# Side chains at the interface of a minibinder and an RNA ligase

A lone histidine sits on a strand of the binding site, in a surface that also offers arginines, prolines and aromatic rings. It belongs to the target, a 2'-5' RNA ligase from Chlorobiaceae, which is paired here with a helical minibinder of 68 residues.

Target sequence: MGRAARRVFIGIPAGKELREQVLEFRKRHDWLRVGWIRPENLHLTVIPPWLIENPESVCTALGDAAHHFSAADVEFTTVSTGPDAAKPRLIWATGKTTPFFSILRDALYARIPLERTDERSFLLHLTIARVMPDEQDAIARMKLRVPVVWSPCLRTISLYESILNPNGAEYRVLYEVPFAMNKQQ

Starting binder sequence: MTVQQFKNEFLQVDGGDYDDEELAEAAEEFLEKRKREGKKDPETQEEMLKIIQDFLDFYDEWLKRKNQ

The predicted pose of the binder on its target:
Amino acid sequence: MGRAARRVFIGIPAGKELREQVLEFRKRHDWLRVGWIRPENLHLTVIPPWLIENPESVCTALGDAAHHFSAADVEFTTVSTGPDAAKPRLIWATGKTTPFFSILRDALYARIPLERTDERSFLLHLTIARVMPDEQDAIARMKLRVPVVWSPCLRTISLYESILNPNGAEYRVLYEVPFAMNKQQ
Amino acid sequence: MTVQQFKNEFLQVDGGDYDDEELAEAAEEFLEKRKREGKKDPETQEEMLKIIQDFLDFYDEWLKRKNQ
């Protein structure tokens, strides 16, 4: 080995349109005392963080898997609190999941030597803010639940590196690939 | 449910930046406590979200103990 382990994860970045929709929501709710996620860090998590020494093999696996998937439309319908509304830690957009995510995760785990998880269903969510501990009660009392119509097309998938700095986490894109175009025409 | 499986479920939902060794140790203690109390693994996503919230409360307290 000889190299320090690196913390990586696989996610689908929020595209320009989705970032702008989140920023508009944030502007309309700037009175909320929450830690908003930076627009460049907005993403849907596909494979959660793990430690790896040589990310090049993951880049190859990601490209190979992505080639079998087309860009996917998803719909976020509600911004609310989670994981538990009574003790909120997150503000997130949620929507109805699709088989795309489970099939994509299966394809990635087939190509990457990770201990996989069993998941009953994929929770389609986008975290847009974190709730500070001293604000939990106030946020809970608001019963925040706002309808939205956010219908992004998910076009790329990325290998991110997470770097912990004194000023917070920094996410770097190590590798990004587009999903395949529909070629069966 | 294994410690690694739980960590993956938790991080997929929470997405926060945690020290990997501390998270693993706390998750192990949390899952052992659930086993001793006879609690079942979750069958639905809603049940999983409740467990994740319970773990967040557990982890905050675990860190306080660790730092004494």

Every structure and effect described here is predicted by computation rather than measured. Each trial makes one or more replacements in the binder and is compared with the reference, meaning the best design up to that point.

## The end of helix 1 and the neighbouring helices

In trial 1, swapping in tyrosine in place of Asp14 and phenylalanine in place of Asp20 is predicted to give a stronger binder. The aspartates form salt bridges with target Arg130 and Arg7, respectively. The tyrosine keeps a backbone hydrogen bond to target Arg130 and settles against target Pro83, Arg89 and Leu90, while the phenylalanine, on helix 2, covers target Arg7, Pro49, Trp50 and Leu51. Burying this surface probably outweighs the lost charge pairs, although neither ring can be credited alone. Both enter the reference.

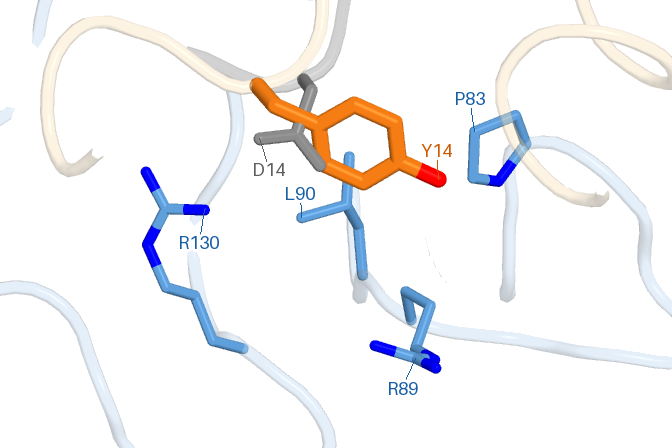
Tyrosine (orange) in place of Asp14 (gray), with target Pro83, Arg89, Leu90 and Arg130 in blue. Dashes in these pictures mark polar contacts in a single prediction; the description keeps to bonds found in a majority of the models.

In trial 2, the predicted affinity conferred by glutamate in place of Tyr14 and tyrosine in place of Leu49 trails far behind that of the reference. Leu49, on helix 3, rests on target Pro83, Trp92 and Leu123, sharing the proline with binder Tyr14. The variant cannot be placed reliably on the target, so its contacts are unknown. Either charge or extra bulk could disrupt this largely nonpolar patch, and both replacements are dropped.

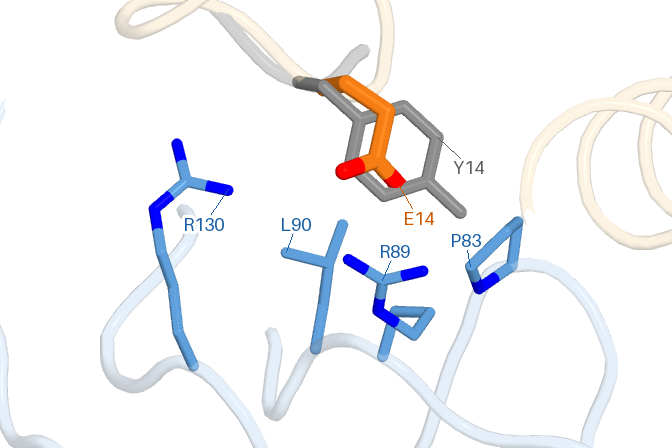
Glutamate in place of Tyr14, with target Pro83, Arg89, Leu90 and Arg130.

In trial 3, the variant with serine in place of Gln53 behaves in the model as an improved binder. The glutamine, on helix 3, lies against target Asp84 and Arg89 and hydrogen bonds to the backbone of target Lys87. Serine only grazes target Pro83, Asp84 and Lys87. Reduced contact does not itself explain a gain, but a small side chain may let the helix sit more comfortably against this loop. The serine is carried forward.

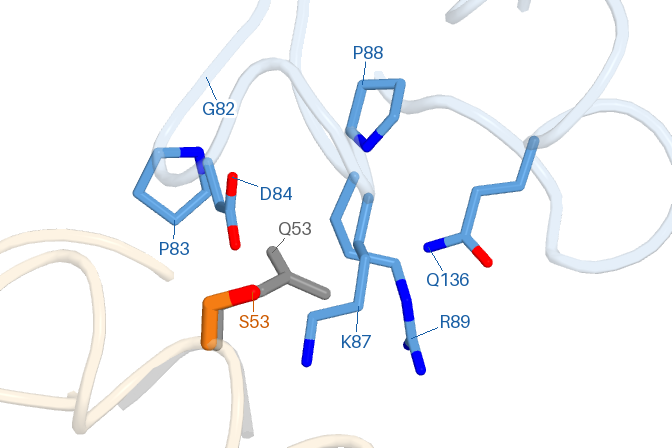
Serine in place of Gln53, with target residues including Pro83, Asp84, Lys87 and Arg89.

## The face of helix 1

In trial 4, as far as predicted binding goes, histidine in place of Gln5 with asparagine in place of Gln12 is neutral. Histidine rests on target Thr117, which Gln5 only brushes. The shorter asparagine loses the glutamine's hydrogen bond and packing with target Thr45, but keeps its contact with target Pro48 and its backbone hydrogen bond to target His125. The changes may offset each other, or both may matter little. Neither is kept.

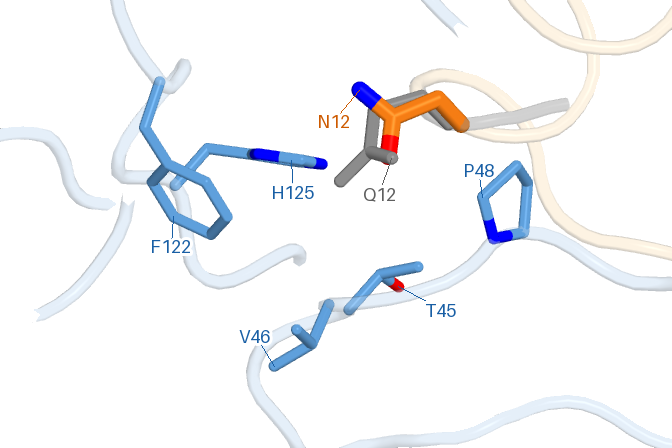
Asparagine in place of Gln12, with target Thr45, Val46, Pro48, Phe122 and His125.

If serine goes in place of Asn8, as in trial 5, the reference is expected to be roughly matched as a binder. Packing against target Pro48 and Thr117 gives way to a hydrogen bond with that threonine, apparently an even exchange. The binder retains Asn8.

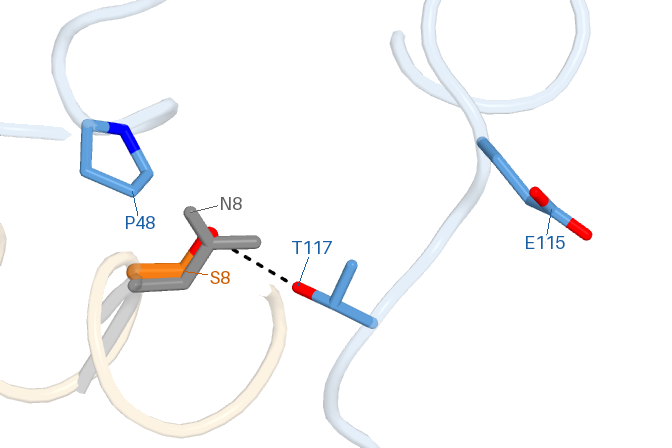
Serine in place of Asn8, with target Pro48, Glu115 and Thr117.

## The helices against the target's charged loops

In trial 6, swapping in leucine in place of Glu9 and arginine in place of Ser53 is predicted to leave a far weaker binder. Leucine, on helix 1, touches target Ser121 but cannot keep the glutamate's salt bridge with target Arg120. Arginine forms a salt bridge with target Asp84, yet binder Gln12 loses its packing on target Thr45 and its backbone bond to target His125. The long arginine may shift the binder, although its effect cannot be separated from the leucine's. The reference stands.

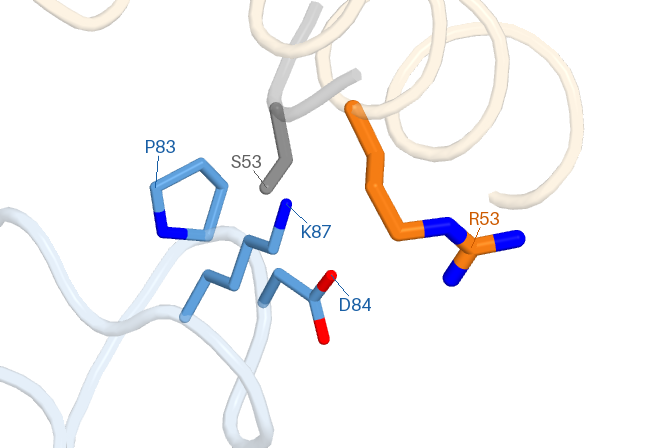
Arginine in place of Ser53, with target Pro83, Asp84 and Lys87.

In trial 7, the computed affinity conferred by aspartate in place of Glu9 and methionine in place of Tyr14 exceeds that of the reference. Aspartate preserves the salt bridge with target Arg120, despite approaching the like charge of target Asp118. Methionine takes over the tyrosine's contacts with target Pro83, Arg89, Leu90 and Arg130, and binder Val13 regains a backbone hydrogen bond to target His125 lost in trial 1. A flexible nonpolar chain may fit more easily than a rigid ring, but the gain belongs to the pair. Both join the reference.

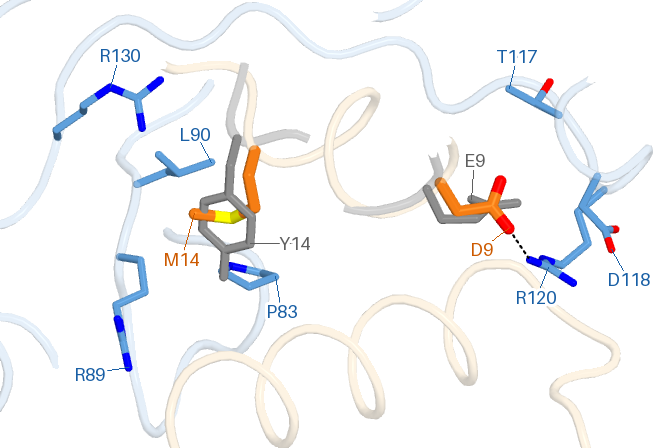
Methionine in place of Tyr14 and aspartate in place of Glu9, with target residues including Pro83, Leu90, Asp118, Arg120 and Arg130.

## The binder's loops and the start of helix 3

In trial 8, the variant with asparagine in place of Glu43 is modelled as about equivalent to the reference. Either loop residue only skims target Arg120, so the charge probably contributes little. The glutamate stays.

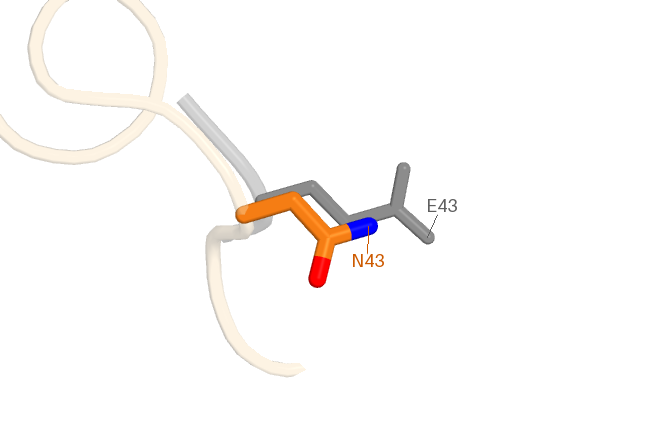
Asparagine in place of Glu43, with no target residue near enough to be drawn.

In trial 9, isoleucine in place of Asp17 with glycine in place of Glu43 is highly detrimental to predicted binding. The aspartate lies against target Leu164, whereas isoleucine meets target Arg130 and Ala169. Glycine gives up the faint contact with target Arg120. A nonpolar group may be a poor substitute for an acid near target Arg130, and glycine may loosen its own loop. The trial cannot distinguish these causes, and both replacements are discarded.

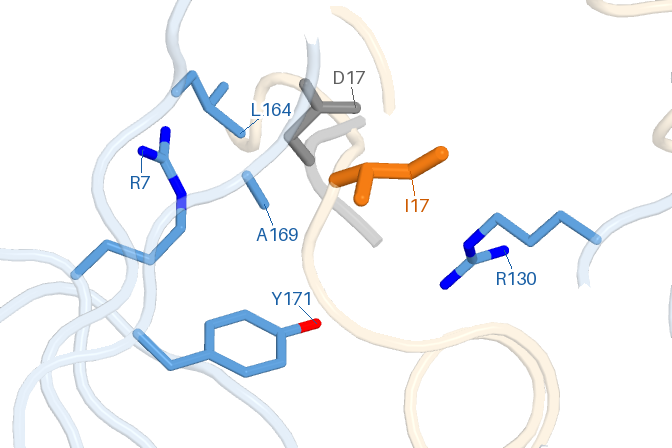
Isoleucine in place of Asp17, with target Arg7, Arg130, Leu164, Ala169 and Tyr171.

If threonine goes in place of Gln45, as in trial 10, the variant is predicted to bind about as well as the reference. Both residues lean on target Leu123, and threonine adds hydrogen bonds to target Ser121. Such bonds may do little more than replace bonds to water. The reference is unchanged.

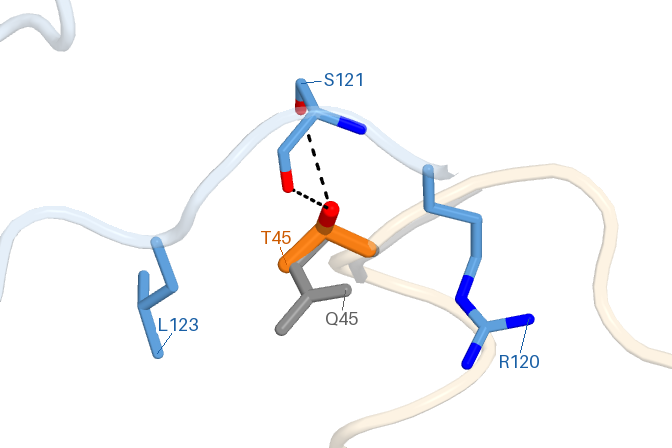
Threonine in place of Gln45, with target Arg120, Ser121 and Leu123.

## The flanks of the interface

In trial 11, swapping in tyrosine in place of Phe20 and asparagine in place of Ser53 is expected to leave a weaker binder. Tyrosine covers the same target residues as phenylalanine. Asparagine presses on target Pro83 and Asp84 but lacks the hydrogen bond that serine makes to that aspartate in the current reference, and binder Asp54 loses its salt bridge with target Lys87. Crowding at position 53 or the cost of burying a hydroxyl at position 20 could be responsible. Neither replacement is adopted.

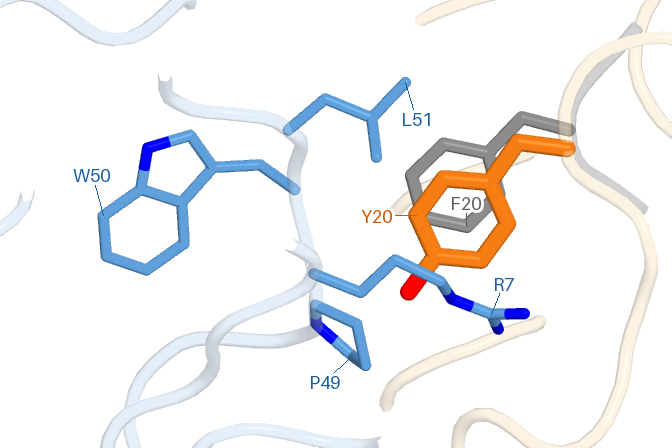
Tyrosine in place of Phe20, with target Arg7, Pro49, Trp50 and Leu51.

In trial 12, the modelled affinity conferred by leucine in place of Gln45 and glutamate in place of Asp60 roughly equals that of the reference. Leucine keeps the contact with target Leu123 and adds target Ser121, while glutamate, further along helix 3, preserves the salt bridge with target Arg89. Binder Asp9 and Gln12 also change partners, with no evident net effect. The reference is retained.

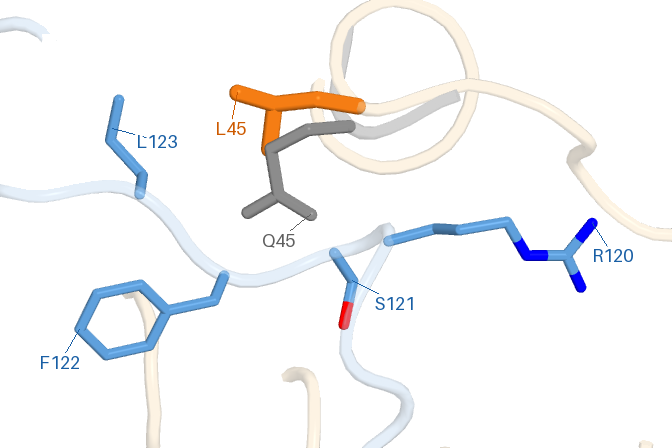
Leucine in place of Gln45, with target Arg120, Ser121, Phe122 and Leu123.

In trial 13, the variant with serine in place of Asp9 and alanine in place of Leu49 behaves in the prediction much like the reference. Serine loses the salt bridge with target Arg120, but trades repulsion from target Asp118 for a hydrogen bond to its backbone. Alanine scarcely reaches target Pro83 and loses target Trp92. The contacts do not clearly explain why this lost packing is tolerated. Neither replacement is carried forward.

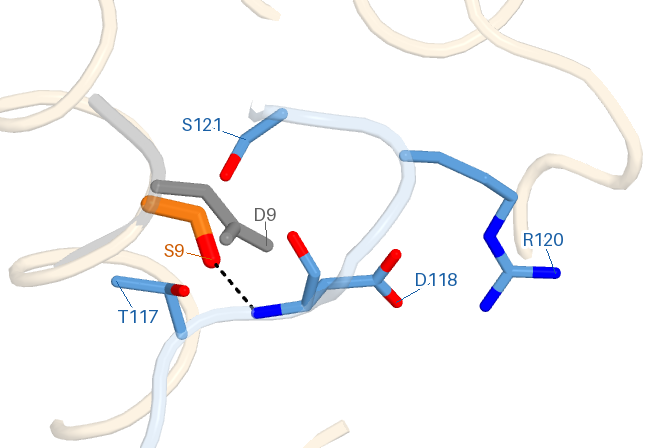
Serine in place of Asp9, with target Thr117, Asp118, Arg120 and Ser121.

In trial 14, glutamate in place of Asp57 is neutral as far as computed binding goes. The aspartate, on helix 3, pairs with both target Lys87 and Arg89. Glutamate pairs only with the lysine but also lies along it, which may compensate. The aspartate remains.

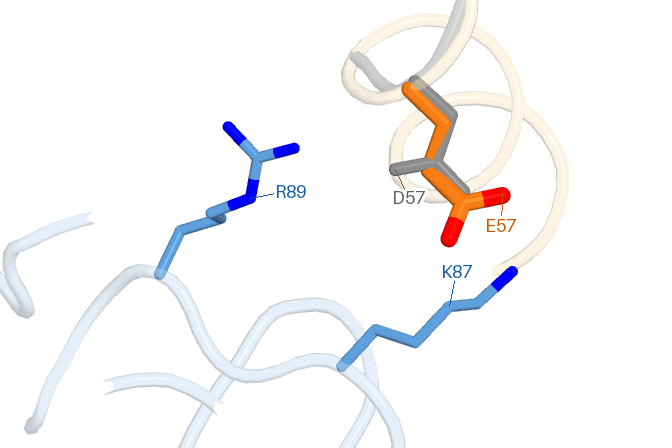
Glutamate in place of Asp57, with target Lys87 and Arg89.

If tyrosine goes in place of Ser53 and lysine in place of Asp60, as in trial 15, the reference is predicted to be the better binder. Tyrosine lies against target Asp84 and Lys87 without the serine's hydrogen bond. Lysine forfeits the salt bridge with target Arg89 and finds no stable partner. Bulk at one position and reversed charge at the other are both plausible causes, and the pair is set aside.

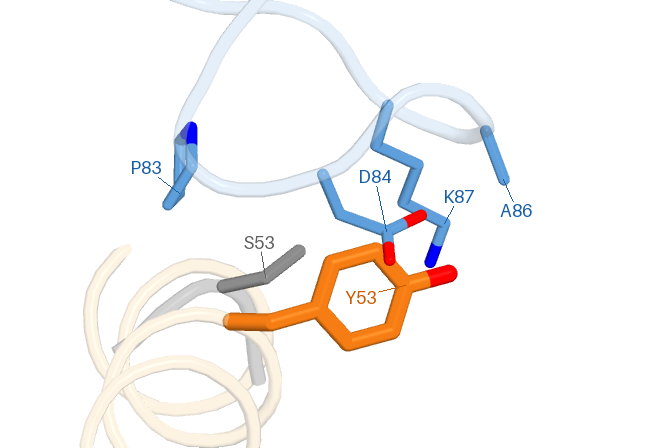
Tyrosine in place of Ser53, with target Pro83, Asp84, Ala86 and Lys87.

## The interface as a whole

The best design is that of trial 7, carrying Asp9, Met14, Phe20 and Ser53. It is predicted to bind far better than the start, and its interface is modelled with confidence.

Final binder sequence: MTVQQFKNDFLQVMGGDYDFEELAEAAEEFLEKRKREGKKDPETQEEMLKIISDFLDFYDEWLKRKNQ

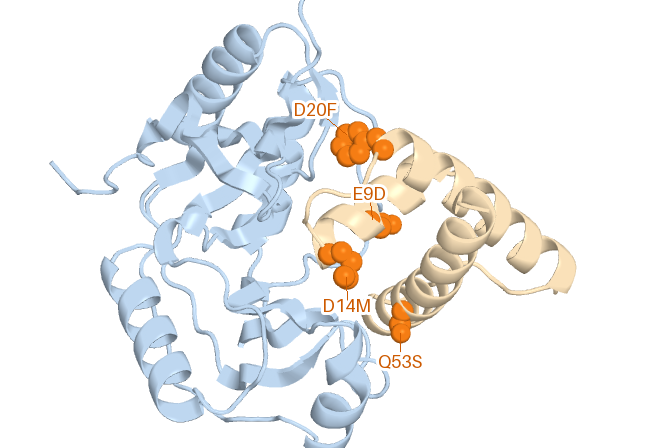
The final complex, with the target in pale blue, the binder in pale orange and the side chains that differ from the start as orange spheres.

The predictions favor sizeable uncharged side chains at binder positions 14 and 20: methionine against target Pro83, Arg89 and Leu90, and phenylalanine across target Arg7, Pro49, Trp50 and Leu51. Nearby, the binder's backbone hydrogen bonds to target Arg7, His125 and Arg130. On helix 3 they favor a small serine at position 53, the only gain traced to a single replacement, and the best design keeps acids at positions 54, 57 and 60 facing target Lys87 and Arg89. Binder positions 8, 43 and 45 appear tolerant of modest changes.

The features to avoid are less certain, because each is seen alongside another replacement. The predictions lean against an acid at binder position 14, aspartate or tyrosine at 20, a nonpolar residue at 9 or 17, a bulky ring at 49, a positive charge at 60 and, most consistently, side chains larger than serine at 53.